The target was an antibiotic biosynthesis monooxygenase from Stappiaceae, possibly a single domain of it. Its site spanned helices and strands, presenting hydrophobic side chains alongside several charged ones.

The target sequence was: MTTPCLELVVFKVKDRARARIARRAAQDVVRNYEGFLSWSAYEACDDAGLFADVVMWRDLATAKAAGQKVISDPGFKAIMAEIDGLVSMAHYTADRMVEAETSAAA

The starting design, an 82-residue minibinder, was: MSEAEKIAKKLIKLLREGKYEEVIKIIAEVKEASLDLFKAVRDEQKKLAEKWVKKKRESGDPEVEEIAEASFAAYYALNALA

In silico complex, binder last:
């Protein structure tokens, strides 16, 4: 039985344009890692150069194994070099999801 | 120099040498031995990363830039393996 793991990384980058390219290259590599489910990439609305990544893993163990692997992976080097500050990095499990109610107009 | 600072500087050196497996091993060993020491190493690494980012902004020296990148990579690794 696995408990899906959300990895949230909030970070600042040196240059937005280079960081976008580097992040996409990192996504292309990391998507093949064991346990990878998805990587949603965001940019802050009010702070140019503040990025957020939401990465879903099959479980905490695969998320941590990926963290070990990226340190030495050449495909992750460019995004690592663009990060200029780490605001937050942590792993989460789900509690509850609530969606907007849609009108029952059928 | 505190034990935490000594370890944090060693991680930077190993990353600059490309010895990534040793970095991962040391982080795991520290974490297993003492959660308090692990947290102290992570805190010290944050200070070093901030210090070297400031030095990089003030200098065009490629060596300073390399150390700053390794300092951040060490801090990243400590957070990723927490």
């Amino acid at each position: 039985m696995t408990t899906p793991c959300l990895e949230l990384v909030v970070f600042k980058v040196k240059d937005r344009a280079r960081a976008r390219i580097a992040r996409r290259a990192a996504q292309d590599v990391v998507r093949n890692y064991e346990g990878f489910l998805s990587w949603s990439a965001y940019e802050a609305c009010d702070d140019a150069g503040l990025f957020a990544d939401v990465v879903m893993w099959r479980d905490l163990a695969t998320a941590k194994a990926a963290g070990q692997k990226v340190i030495s992976d050449p495909g992750f080097k460019a995004i690592m070099a663009e990060i200029d500050g780490l605001v937050s990095m942590a792993h989460y499990t789900a509690d509850r999801m609530v969606e907007a109610e849609t009108s029952a107009a059928a | 120099m505190s034990e935490a600072e000594k370890i944090a500087k060693k991680l930077i050196k190993l990353l600059r040498e490309g010895k990534y497996e040793e970095v991962i091993k040391i982080i795991a060993e520290v974490k297993e031995a003492s959660l308090d020491l692990f947290k102290a190493v992570r805190d010290e690494q944050k200070k070093l990363a901030e210090k070297w980012v400031k030095k990089k902004r003030e200098s065009g020296d490629p060596e300073v830039e390399e150390i700053a990148e390794a300092s951040f990579a060490a801090y990243y690794a400590l957070n990723a393996l927490a």

All structures and binding outcomes described here were computed, and none was measured.

In the starting model, F72, Y75 and Y76 of binder helix 4 lay against a largely hydrophobic target surface that included M80, I83, L86 and M89. Binder helix 2 met target Q68, I71 and S72, and R57 of binder helix 3 formed a salt bridge with target D84. Each candidate carried one substitution and was compared with the current lead, initially the starting design.

Candidate K56R, in helix 3, was predicted to be affinity-enhancing. The lysine had sat near the like charge of target K14. Arginine kept that neighbour but also rested against it and formed a salt bridge with target D84, which plausibly offset the repulsion. Binder V53 also came into contact with D84, and binder E65 paired with K14. The substitution was carried forward.

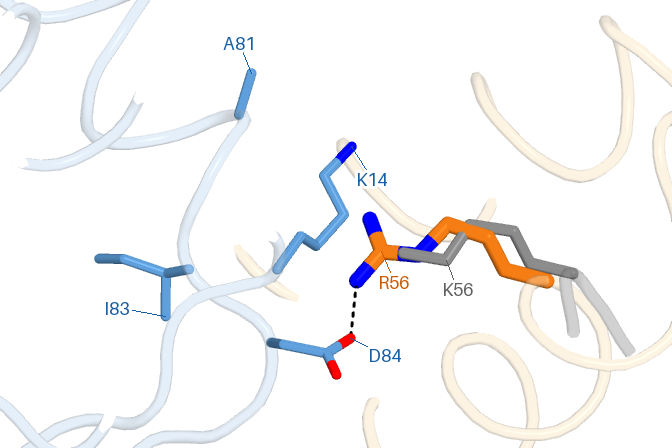
K56R beside target K14, A81, I83 and D84, with the old side chain in gray, the new one in orange and target residues in blue. These views use one predicted model apiece and draw its polar contacts as dashes; the text counts only contacts that most of the models share.

L81E, in helix 4, was expected to make the binder neither tighter nor looser than the current lead. Leucine's contact with target Q68 gave way to a hydrogen bond with it and a backbone hydrogen bond to target K64. Other helix 4 residues lost contacts with target M80, L86 and M89, perhaps cancelling the polar gains. Leucine was retained.

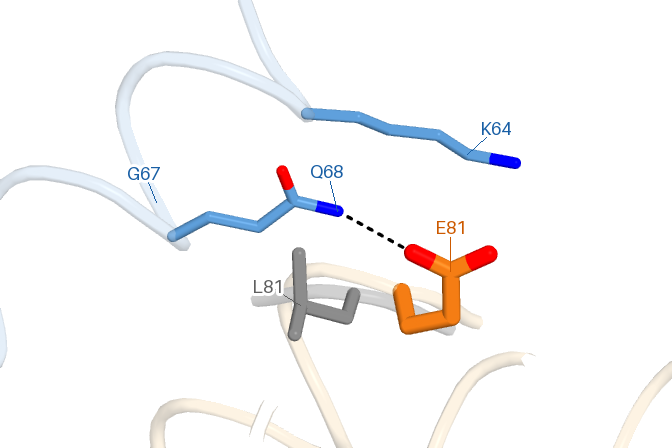
L81E with target K64, G67 and Q68.

With F72I in helix 4, the modelled binder engaged the target far better than the current lead did. Phenylalanine had touched target M80, I83, G85 and L86, whereas isoleucine touched only I83, and L86 exchanged binder N79 for Y76 as a partner. The shorter side chain may have let the helix settle more comfortably, although the contacts alone did not explain so large a gain. This candidate became the current lead.

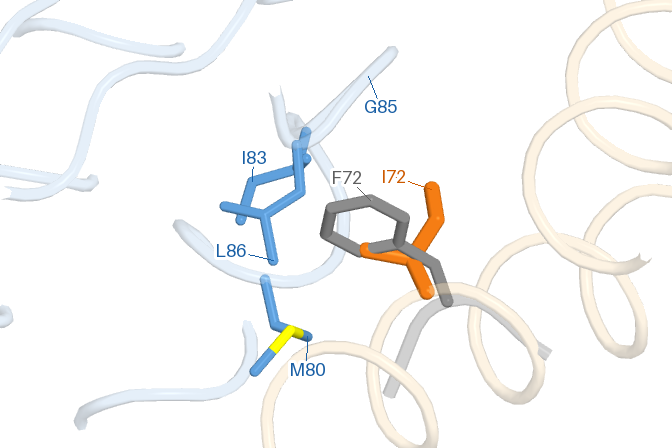
F72I among target M80, I83, G85 and L86.

Candidate Y20H, in helix 2, was computed to be affinity-preserving. Histidine lay against target I71 and S72 just as tyrosine had, suggesting that a smaller aromatic ring could cover this helical patch equally well. The substitution was not adopted.

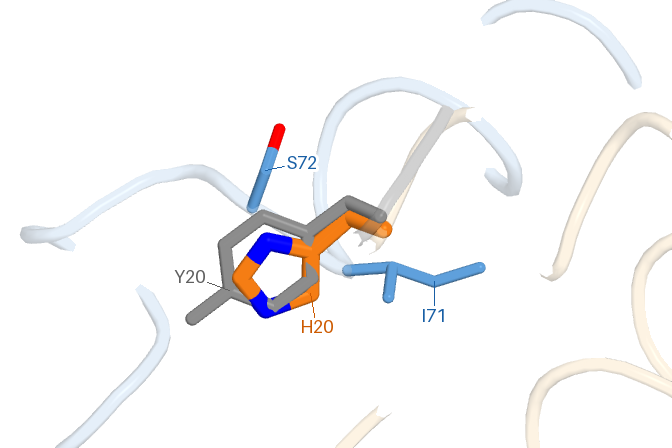
Y20H next to target I71 and S72.

N79V, in helix 4, left predicted binding about as tight as that of the current lead. Valine kept the asparagine's contact with target M89 and added target L86. Among other shifts, however, binder Y76 left L86 for target I83, so the packing seemed to have been redistributed with no net benefit. Asparagine remained.

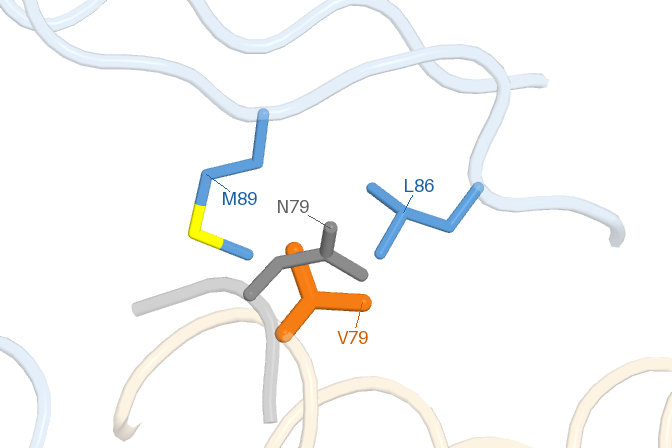
N79V with target L86 and M89.

With E69V in helix 4, the target was predicted to be engaged better than by the current lead. Valine gave up the glutamate's salt bridge with target K77 but stayed against target A81, whose backbone gained a hydrogen bond from binder R56. A small nonpolar group may have suited the alanine better than a carboxylate, which is costly to withdraw from water. E69V joined K56R and F72I in the current lead.

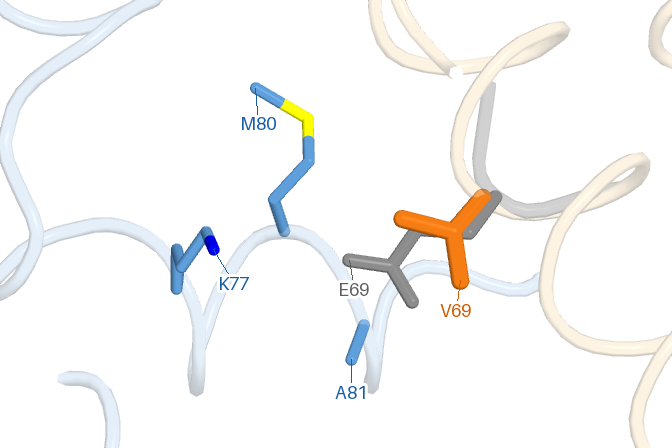
E69V near target K77, M80 and A81.

Candidate Y75Q, in helix 4, was modelled as preserving affinity. Glutamine maintained the tyrosine's contact with target L86 and added a hydrogen bond to its backbone, which may have compensated for the lost ring surface. Tyrosine was kept.

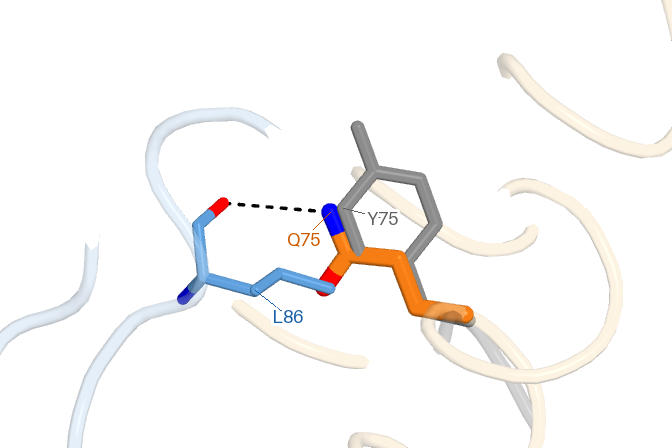
Y75Q beside target L86.

V53H, in helix 3, was expected to yield a looser binder than the current lead. Valine had simply rested against target D84, while histidine also hydrogen-bonded to its side chain and backbone. Binder R57 lost its own bond to that backbone, so histidine may have displaced a better-placed partner. The candidate was set aside.

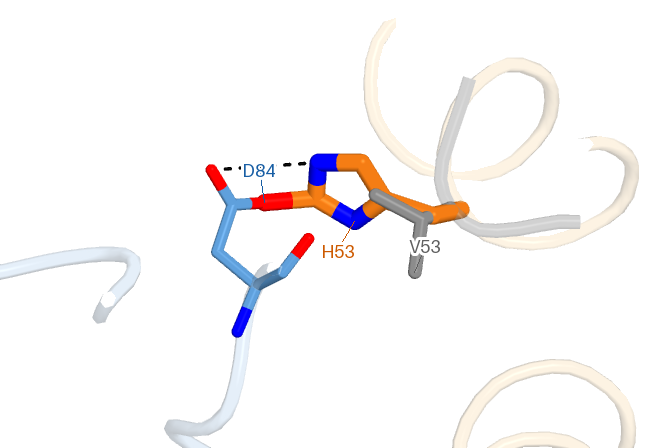
V53H alongside target D84.

With A80L in helix 4, computed engagement of the target was far worse than with the current lead. Alanine had touched target M89, and leucine reached target G67 as well, while binder Y76 lost target V70 and gained I83. The larger side chain probably crowded a place where the two proteins approached closely, disturbing the nearby tyrosine. Alanine stayed.

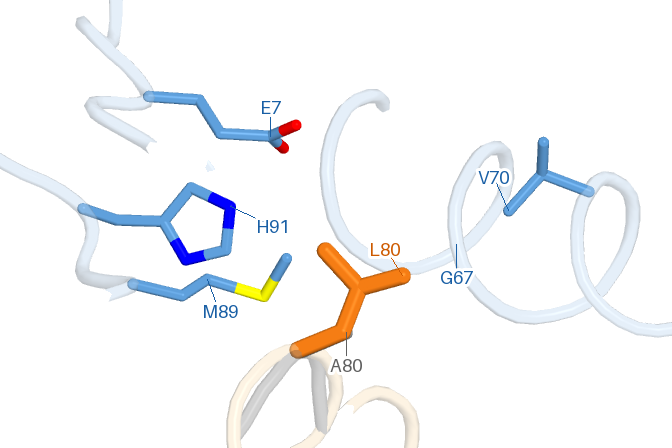
A80L among target E7, G67, V70, M89 and H91.

Candidate L81A was predicted to leave affinity about unchanged. Leucine had leaned on target Q68, whereas alanine only grazed Q68 and K64, and binder A80 picked up a contact with target G67. Together with L81E, this suggested that leucine's bulk contributed little here. The current lead stood.

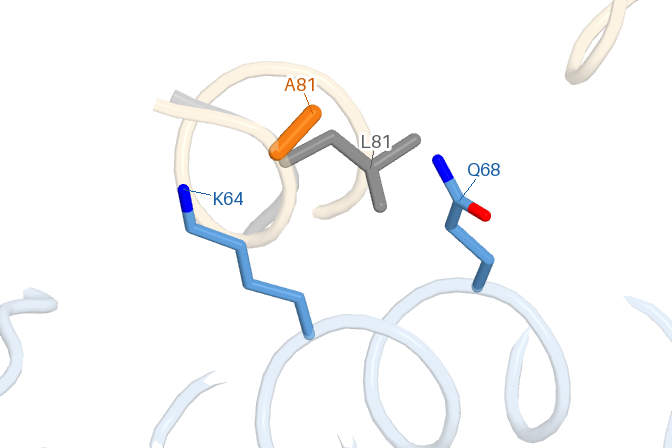
L81A near target K64 and Q68.

R56Q made the modelled binder looser than the current lead. In that lead, arginine formed a salt bridge with target D84 and hydrogen bonds to the backbone of target A81 and I83. Glutamine merely brushed target K14, and binder R57 lost its bond to the D84 backbone. Since lysine had also ranked below arginine, the reach and hydrogen bonding of the guanidinium group appeared to matter beyond charge alone. Arginine was retained.

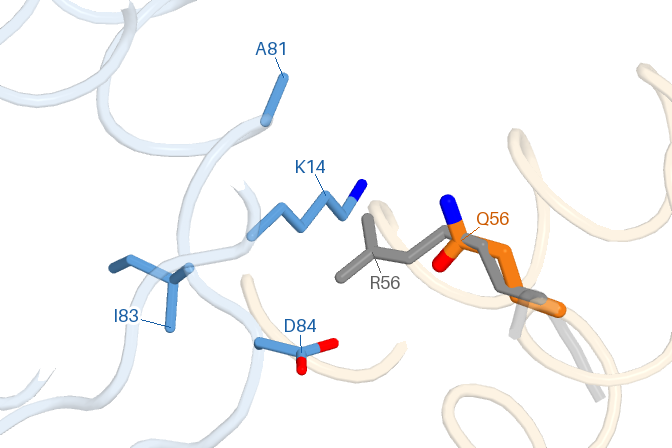
R56Q with target K14, A81, I83 and D84.

With A73W in helix 4, the target was expected to be held less well than by the current lead. Tryptophan extended the alanine's contact with target M80 to I71 and K77 and hydrogen-bonded to the I71 backbone. Binder R56 and R57, however, lost their bonds to the backbone of target A81 and D84, respectively. Accommodating the large ring may have shifted helix 3, and the substitution was dropped.

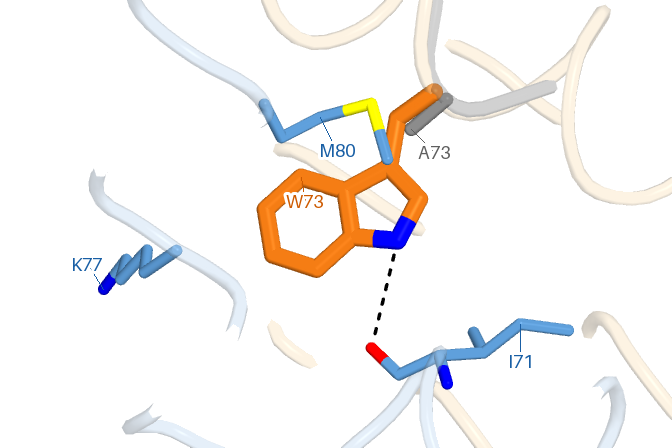
A73W beside target I71, K77 and M80.

Candidate I24L, in helix 2, was classed by the prediction as affinity-preserving. Both isomers lay against target Q68, so the position of the side-chain branch seemed unimportant. A new contact between binder L81 and target K64 brought no evident advantage, and isoleucine was kept.

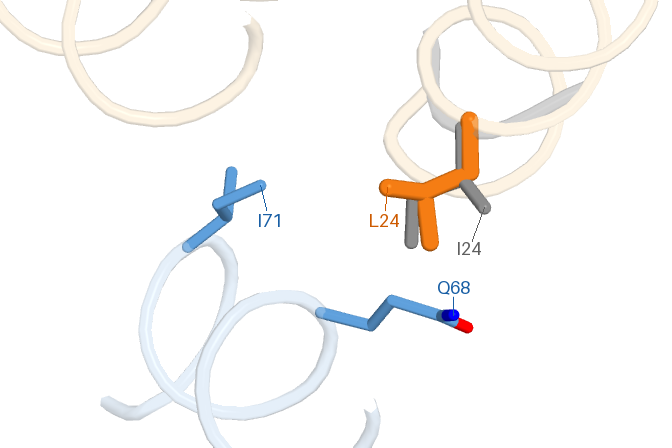
I24L with target Q68 and I71.

R57D, in helix 3, was predicted to make the binder far looser than the current lead. Arginine had held target D84 through a salt bridge and a hydrogen bond to its backbone, whereas aspartate found no stable partner. Binder V53 also lost D84, and binder R56 lost its bonds to the backbone of target A81 and I83. Repulsion between the carboxylates probably unsettled this whole polar network. The candidate was not taken further.

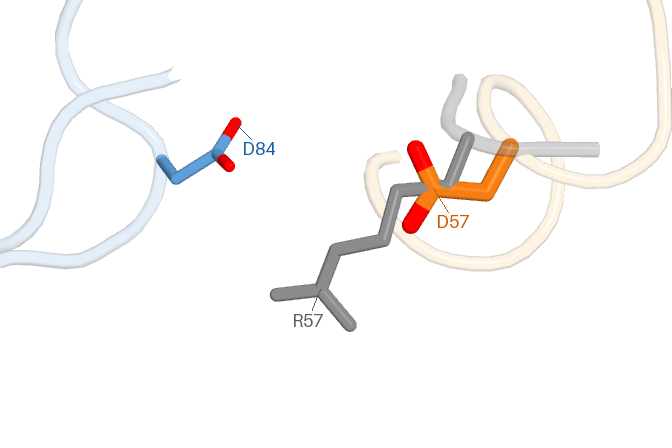
R57D shown with target D84.

With Y20M in place, modelled engagement of the target was worse than with the current lead. Methionine touched target I71 and S72 as tyrosine had, so the contacts did not explain the decline. Because histidine had been tolerated, a flat ring may have suited this patch better than a flexible chain. Tyrosine remained.

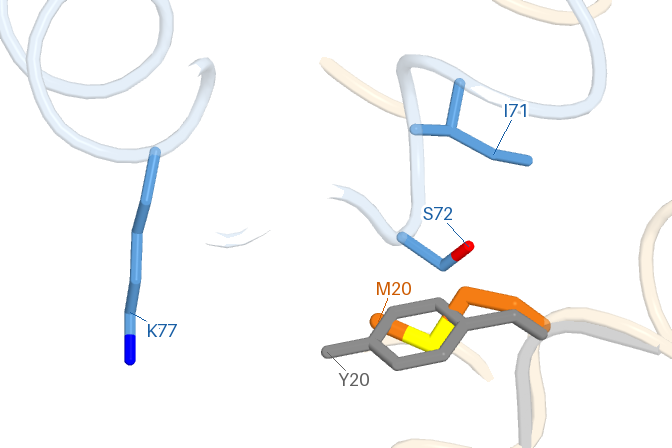
Y20M near target I71, S72 and K77.

Candidate N79K was computed to be affinity-lowering. Lysine, like asparagine, contacted target M89, leaving no obvious structural cause. Given that valine had been tolerated, a charge beside this hydrophobic strand surface may have been the liability. The substitution was not carried forward.

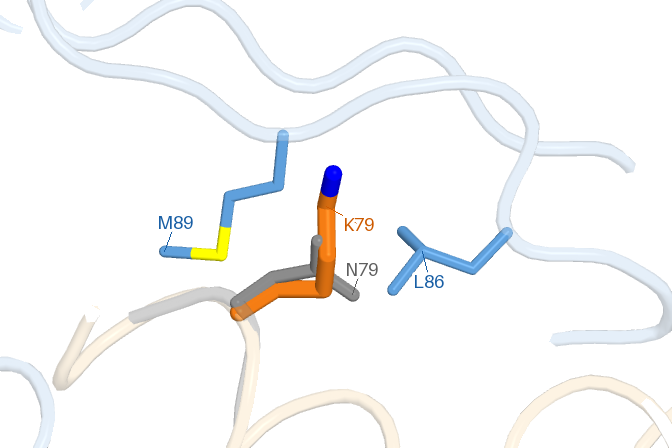
N79K beside target L86 and M89.

The best design overall was K56R/E69V/F72I, which was predicted to bind far better than the starting design and had a confidently modelled interface.

Its sequence was: MSEAEKIAKKLIKLLREGKYEEVIKIIAEVKEASLDLFKAVRDEQKKLAEKWVKKRRESGDPEVEEIAVASIAAYYALNALA

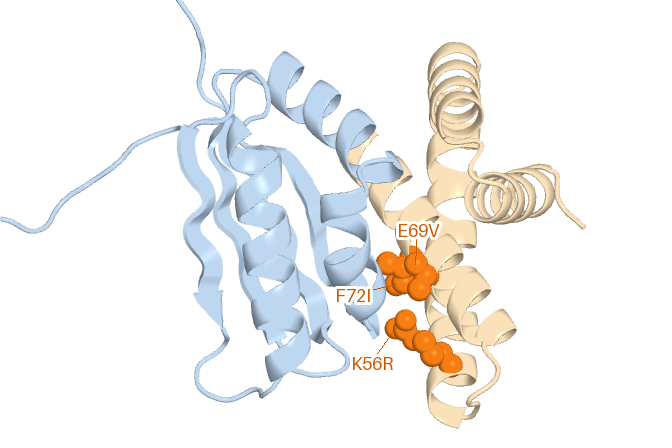
The whole final complex, with the target in pale blue, the binder in pale orange and the K56R/E69V/F72I side chains as orange spheres.

Taken together, the predictions favored a binder that joined a polar anchor to a closely fitted hydrophobic face. The anchor called for arginines at binder positions 56 and 57, engaging target D84 and the nearby backbone, with valine rather than a competing hydrogen-bonding group at 53. On helix 4, they favored compact nonpolar side chains: valine at 69 against target A81, isoleucine at 72 against target I83, and alanines at 73 and 80 against target M80 and M89. These surrounded binder Y76, which was never varied but spanned target V70, F76, M80, L86 and M89. Binder position 20 fared best with an aromatic ring and 79 with an uncharged residue, while 24, 75 and 81 tolerated the alternatives tried.

The predictions weighed most heavily against a negative charge at binder position 57 and added bulk at 80, and also disfavored a large ring at 72 or 73. Extra contacts did not improve modelled binding when they came at the expense of the arginines' hydrogen bonds to the target backbone.